Nanobody design against a Burkholderiales thioredoxin domain-containing protein

The target is a thioredoxin domain-containing protein from Burkholderiales.

Target sequence: MTAAPSSSSHDPGWQAICLCAEWCGVCREWEGVFETLSRSFPQVRFDWVDVEDEADALGELDIETFPTLLVAHGDRACFFGAVEPSSTQVSRLLDRLLADPHARRSESTEGHLLLHRLRASVLPKR

Starting nanobody sequence: QVQLVESGGGLVQAEGSLRLSCLVSGDDFNKGRIGWYRQAPGKQREFVARINTKGRLRYADSVRGRFTISKDNSKKTLYLQMGSLQPEDTAVYYCRLDADDPYWGQGTQVTVSS

Computed backbone of the complex, before any changes:
Amino acid sequence: MTAAPSSSSHDPGWQAICLCAEWCGVCREWEGVFETLSRSFPQVRFDWVDVEDEADALGELDIETFPTLLVAHGDRACFFGAVEPSSTQVSRLLDRLLADPHARRSESTEGHLLLHRLRASVLPKR
Amino acid sequence: QVQLVESGGGLVQAEGSLRLSCLVSGDDFNKGRIGWYRQAPGKQREFVARINTKGRLRYADSVRGRFTISKDNSKKTLYLQMGSLQPEDTAVYYCRLDADDPYWGQGTQVTVSS
């Protein structure tokens, strides 16, 4: 067992936000799997956002395909896009992002803006 | 079973107007978001406009200000009022309902001549 590093005020953290909708059958099936997956990544905060409930935070952004994942390291949106609803595929994505936290290849301006709006008005809810 | 039937397409001169309708059969009309997509020859299908379950309207940038989406819950009908039409708007227009599963209509052809 390794001790988790103590968090500090300047230590950038990881966050994975799933964007989904209650009316979507894939989303209803995926929600439990996504929650279970979070236990394999204790260094990552997992959050779930319903796009119908949080339409104001989305603004002009259109989430057409579900599930859609937004992964952040600190204030940087490292990934923003549709994903397969597969714990294996999402785990591989998270492993790749965690292994190279400073890569700029996958950064998204749209994801960055959404991240800040969600943090300001929606997260942390409850 | 949900069925979506589009109508109102046709041939129109540039700068003209058309109104598309989508009649939805079944009980799911208000159980998800509903909207319009289009597919021009040789292109991928693209988003045009949508109404979500909270009544929020969304438009593609290419049609904002020219097209208006609306619906009539009593008639279970979705509308797309298209104005200032350009040849680039030529496409098959599809109605889509996003409920438990997505449902698509058969499409209606819109052709805008110069």

All structures and binding outcomes here are predictions drawn from a modeled interface, not measurements.

Trial 1 makes Gly32Trp/Arg50His in the starting nanobody and is predicted to weaken binding greatly. Before the change, Gly32 in CDR1 only grazes target Trp23, and Arg50 in CDR2 forms a salt bridge with target Asp62. The variant has no reliable bound pose, so its contacts are unknown. Tryptophan may be too bulky, and histidine, shorter and mostly neutral, is a poor partner for aspartate. The starting design remains the current lead.

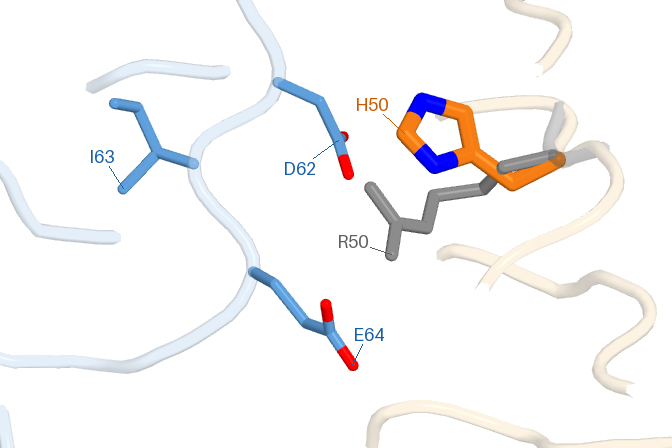
Arg50His is overlaid on the earlier pose near target Asp62, Ile63 and Glu64, with the old side chain gray, the new one orange and target residues blue. Throughout, dashed lines are the polar contacts of just the one model drawn; the text follows the consensus of the predictions, so the two can differ.

Trial 2, Arg33Leu/Arg58Ser, is also predicted to weaken binding sharply. Arg33 in CDR1 rests against target Trp23 and Phe66 and hydrogen-bonds to the backbone of target Ile63. Arg58 in CDR2 lies along target Glu60 and Asp62, bonding to the Glu60 backbone. The variant cannot be placed with confidence, perhaps because leucine's side chain cannot donate a hydrogen bond and serine has little reach.

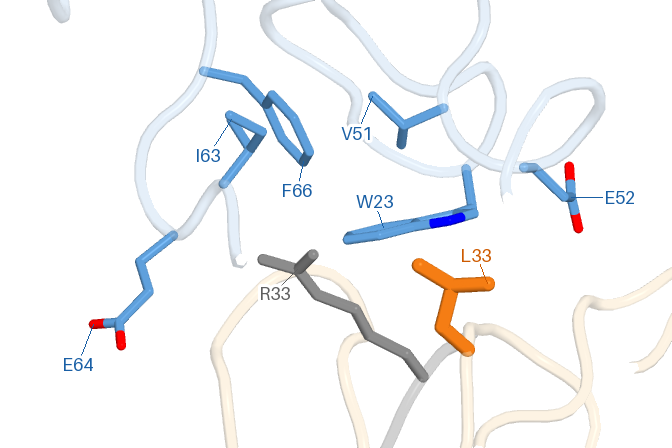
Arg33Leu is shown with target residues including Trp23, Ile63 and Phe66.

In trial 3, Asn52Phe/Asp98Lys gives much weaker predicted binding. The binder's Asn52 in CDR2 sits against the target's Glu52, and its Asp98 in CDR3 against target Trp23. No dependable pose emerges after the changes. The phenyl ring could crowd CDR2, or the charge reversal could disturb CDR3, but the pair does not separate these effects.

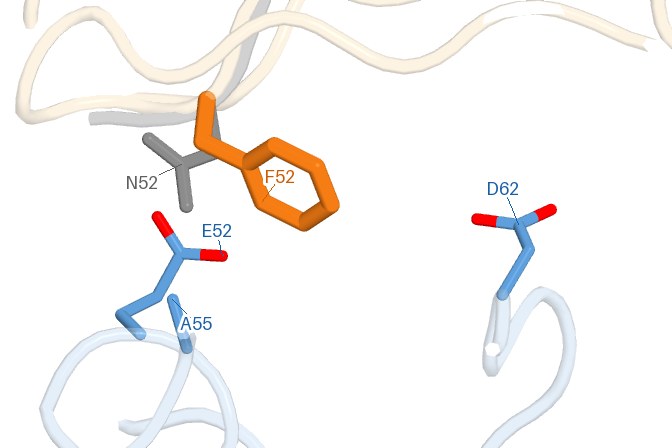
Asn52Phe is overlaid on the earlier pose beside target Glu52, Ala55 and Asp62.

Trial 4 makes Arg33Asn alone, which is predicted to weaken binding severely. This single change is enough to leave the pose uncertain. Asparagine can donate hydrogen bonds, but it is probably too short to lie across target Trp23 and Phe66 and still reach the Ile63 backbone.

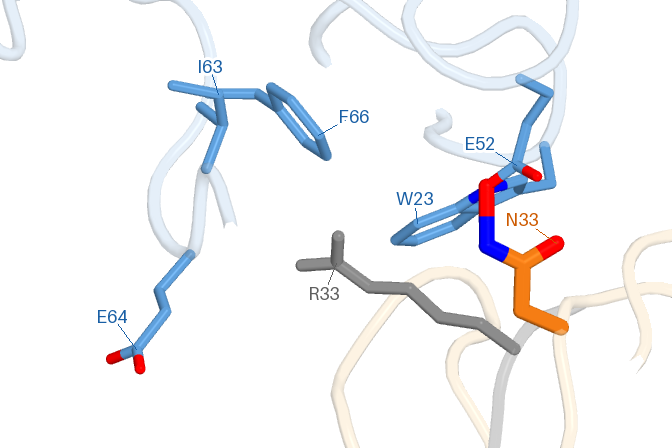
Arg33Asn appears with target Trp23, Ile63, Glu64 and Phe66.

Trial 5 combines Arg33Asn/Arg56Glu, and binding is again predicted to weaken greatly. The binder's Arg56 in CDR2 touches the target's Asp56 and forms a salt bridge with it, so glutamate would bring like charges together. The complex is poorly defined, but since Arg33Asn does that alone, the cost of Arg56Glu is unknown.

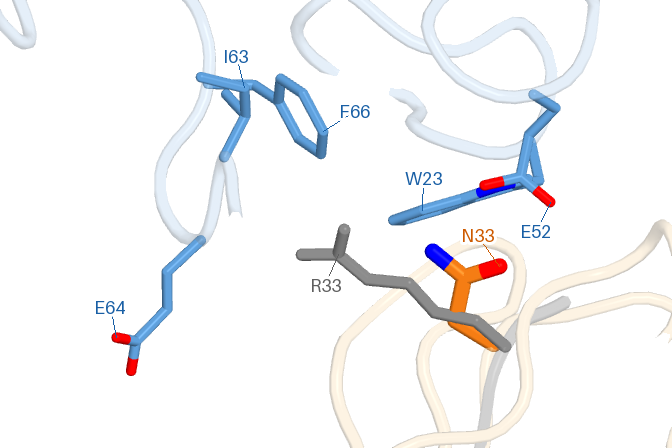
Arg33Asn is laid onto the earlier pose near target Trp23, Ile63 and Phe66.

For trial 6, Arg56Glu/Asp100Arg, the prediction is a large loss of binding. Asp100 in CDR3 makes backbone-to-backbone hydrogen bonds with target Trp23 and Gly25, while its side chain forms a salt bridge with target Arg28. Both changes reverse a matched charge, setting glutamate opposite target Asp56 and arginine opposite target Arg28. Repulsion at either site could explain why no convincing pose is found.

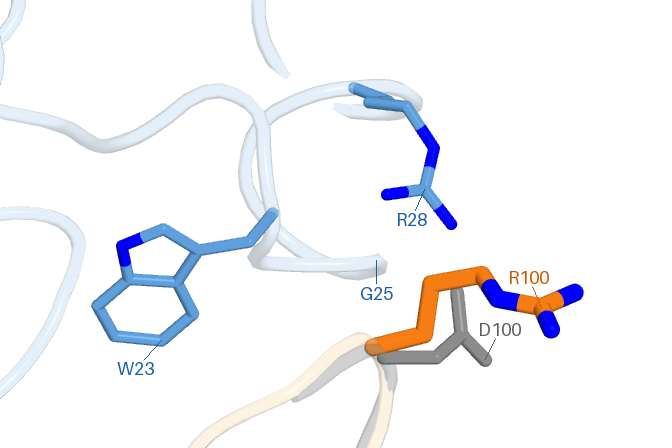
Asp100Arg is overlaid on the earlier pose with target Trp23, Gly25 and Arg28.

Trial 7, Arg33Tyr/Arg58Tyr, is predicted to weaken binding substantially, and its placement is unreliable. Tyrosine could in principle stack against target Trp23 and Phe66, but it is more rigid than arginine and uncharged. At binder position 58, it also removes a positive charge beside the acidic target residues Glu60 and Asp62.

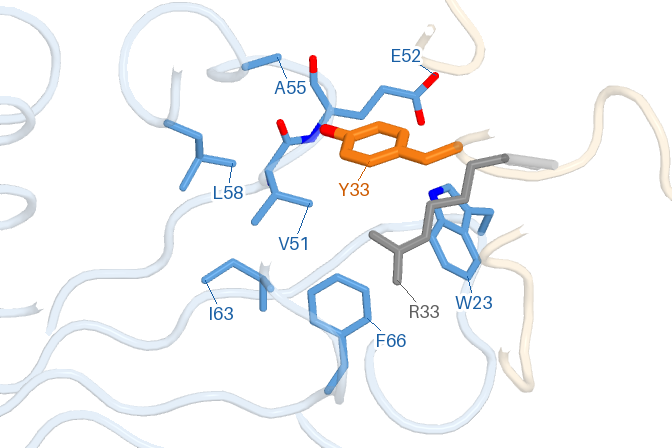
Arg33Tyr is shown among target residues including Trp23, Glu52, Ile63 and Phe66.

Trial 8 introduces Arg33Lys, and predicted binding falls steeply. Lysine keeps the charge and much of the length, yet yields no trustworthy pose. This suggests that the site needs arginine's flat guanidinium group, which can lie against aromatic rings such as target Trp23 and Phe66 while donating a hydrogen bond. None of the changes so far is kept.

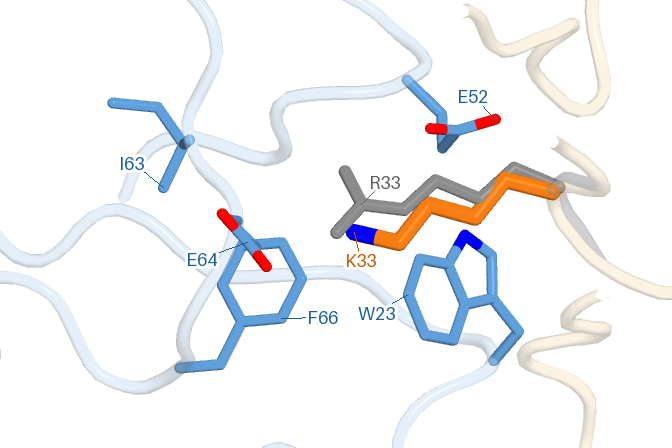
Arg33Lys is laid onto the earlier pose beside target Trp23, Ile63 and Phe66.

Trial 9, Asn52Asp, is predicted to strengthen binding. Like the asparagine, binder Asp52 rests against target Glu52, but it now puts two negative charges close together, so the local contact does not explain the gain. Elsewhere, binder Arg45 gains a salt bridge with target Glu64, binder Arg96 bonds to that residue's backbone, and binder Arg56 meets target Ala55. The benefit may come from a small resettling of the interface. This variant becomes the current lead.

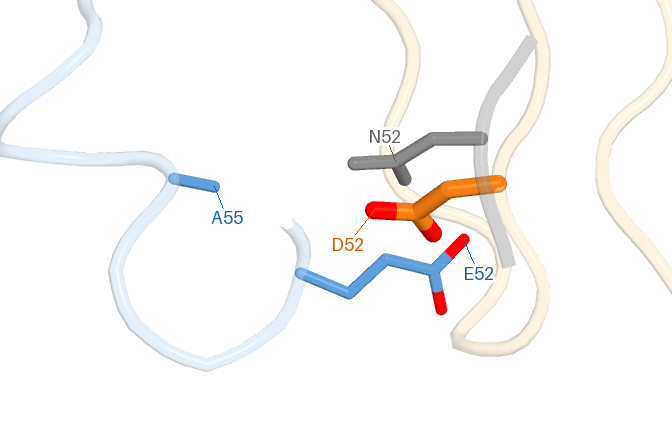
Asn52Asp appears beside target Glu52 and Ala55.

Trial 10 adds Arg50Lys/Ala99Val to the current lead and is predicted to weaken binding greatly. Binder Arg50 pairs with target Asp62, and Ala99 in CDR3 just brushes target Trp23 and Cys24. Lysine may miss the geometry of the salt bridge, or branched valine may crowd the loop. With the pose unresolved, neither can be singled out.

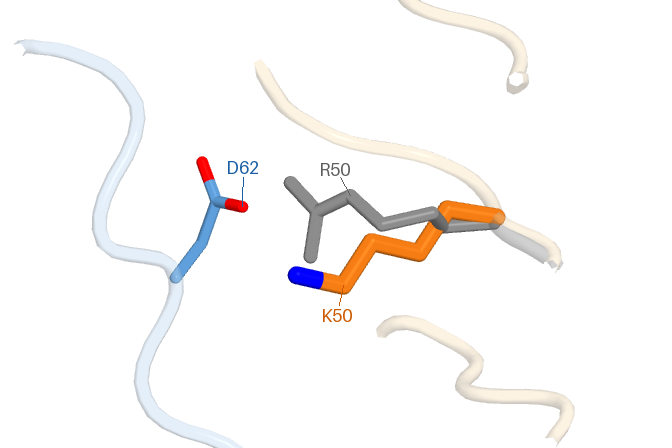
Arg50Lys is overlaid on the earlier pose next to target Asp62.

With Arg33Tyr/Lys54Tyr in trial 11, binding is expected to be far weaker. Lys54 in CDR2 forms a salt bridge with target Asp53, which neutral tyrosine cannot replace. The variant has no well-defined pose, though losing binder Arg33 from target Trp23 and Phe66 may be enough to account for that.

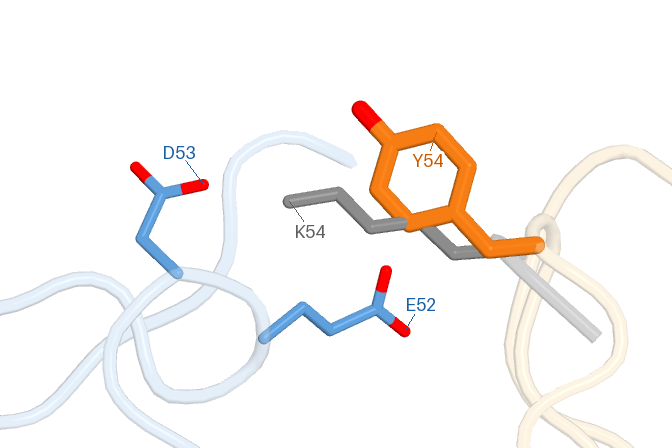
Lys54Tyr is laid onto the earlier pose near target Glu52 and Asp53.

Trial 12, Arg50Met/Lys54Phe, is likewise predicted to weaken binding sharply. Hydrophobic side chains replace the salt-bridge partners of target Asp62 and Asp53, and the nanobody can no longer be positioned reliably. This acidic surface probably favors positive partners over nonpolar ones. The Asn52Asp design stays the current lead.

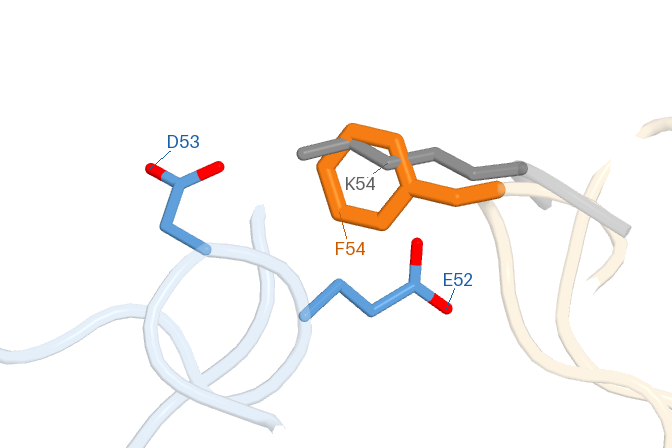
Lys54Phe is overlaid on the earlier pose with target Glu52 and Asp53.

In trial 13, Thr53Ser/Asp100Tyr is predicted to strengthen binding. Ser53 in CDR2 keeps threonine's backbone and side-chain hydrogen bonds to target Glu52, though not its packing. Binder Tyr100 preserves the backbone bonds to target Trp23 and Gly25, and trades the salt bridge with Arg28 for packing against Gly25 and a hydrogen bond to Glu29 in the same target helix. Binder Arg58 also gains a bond to the backbone of target Leu61. Tyrosine's longer reach is a plausible explanation, but neither change is tested alone. Both join Asn52Asp in the current lead.

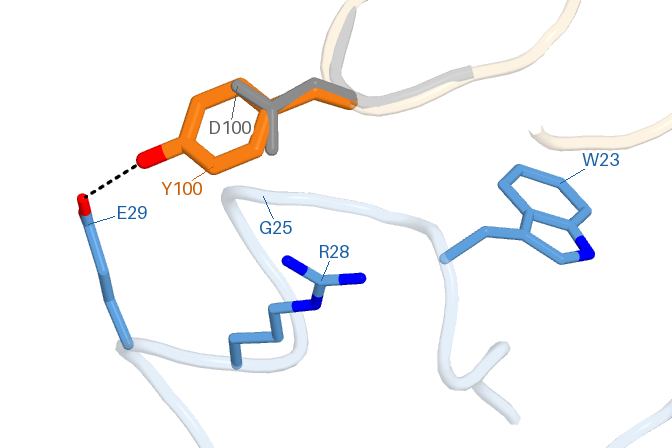
Asp100Tyr is shown with target Trp23, Gly25, Arg28 and Glu29.

Trial 14 makes Ser53Thr/Tyr100Pro, and predicted binding weakens drastically, with no credible pose. The variant differs from the trial 9 design only at binder position 100, which points to proline. It lacks a backbone amide hydrogen and restricts the loop's shape, so it probably breaks the backbone pairing with target Trp23 and Gly25 that aspartate and tyrosine both allow. The changes are dropped.

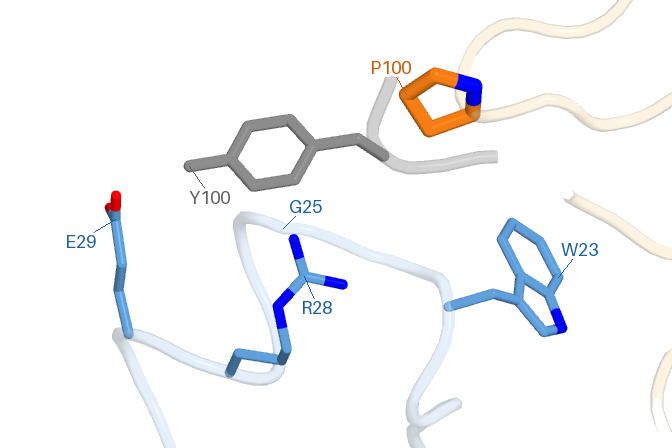
Tyr100Pro appears with target Trp23, Gly25, Arg28 and Glu29.

Trial 15, Arg33Leu on its own, is predicted to weaken binding greatly and is not kept. Leucine could offer a nonpolar surface to target Trp23 and Phe66, but it has no charge and no side-chain donor for the Ile63 backbone. The pose becomes uncertain, suggesting that hydrophobic contact alone is not enough.

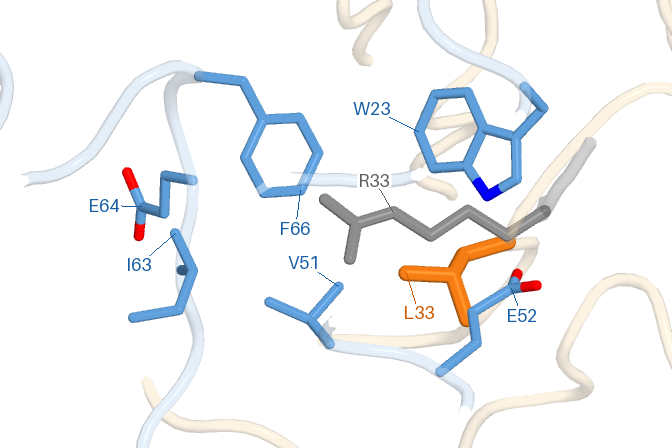
Arg33Leu is shown near target Trp23, Ile63, Glu64 and Phe66.

Trial 16 makes Asp98Glu, which is predicted to strengthen binding. Binder Glu98 lies against target Trp23 as the aspartate does, with the same charge and an extra methylene. Binder Arg33 gains a hydrogen bond to the backbone of target Glu64, binder Lys54 settles against target Glu52, and binder Arg58 forms a salt bridge with target Asp62. In the binder's framework, Tyr37 loses a hydrogen bond to target Asp62, Phe47 loses its packing there, and Arg45 loses its salt bridge with target Glu64. The longer side chain may shift the nanobody toward contacts made by its loops. The change is carried forward.

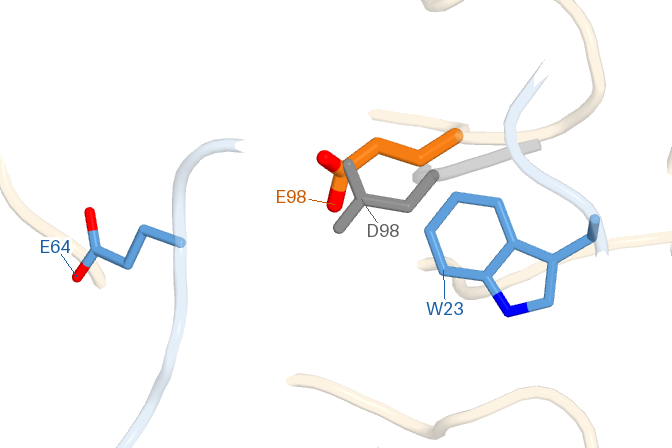
Asp98Glu is shown beside target Trp23 and Glu64.

The best design overall carries Asn52Asp/Thr53Ser/Asp98Glu/Asp100Tyr and is predicted to bind far more strongly than the starting nanobody, with a confidently modeled interface.

Final nanobody sequence: QVQLVESGGGLVQAEGSLRLSCLVSGDDFNKGRIGWYRQAPGKQREFVARIDSKGRLRYADSVRGRFTISKDNSKKTLYLQMGSLQPEDTAVYYCRLEAYDPYWGQGTQVTVSS

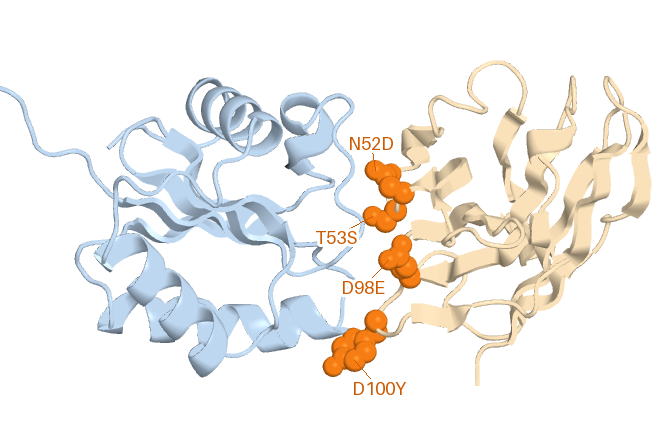
The whole final complex has the target in pale blue and the binder in pale orange, with side chains that differ from the start as orange spheres.

The predictions favor a binder with arginine at position 33, lying against target Trp23 and Phe66 and bonding to the backbone of Ile63 and Glu64. They also favor a positive face toward the target's acidic stretch: binder Arg50 and Arg58 pair with target Asp62, binder Lys54 with target Asp53, binder Arg56 with target Asp56, and the binder's framework Arg64 with target Glu60. Support for these is less direct, since Arg64 is never changed and the others change only in pairs.

Beside target Glu52, the favored binder residues are aspartate at 52, despite its charge, and a small hydroxyl side chain at 53. In CDR3, they are glutamate at 98 against target Trp23, and a residue at 100 that keeps the backbone pairing, with tyrosine also reaching target Glu29. The predictions argue most clearly against replacing binder Arg33, even with lysine, and against proline at 100. More tentatively, they disfavor removing or reversing the positive charges of CDR2, placing positive charges at 98 or 100, and adding bulk at binder positions 32, 52 or 99.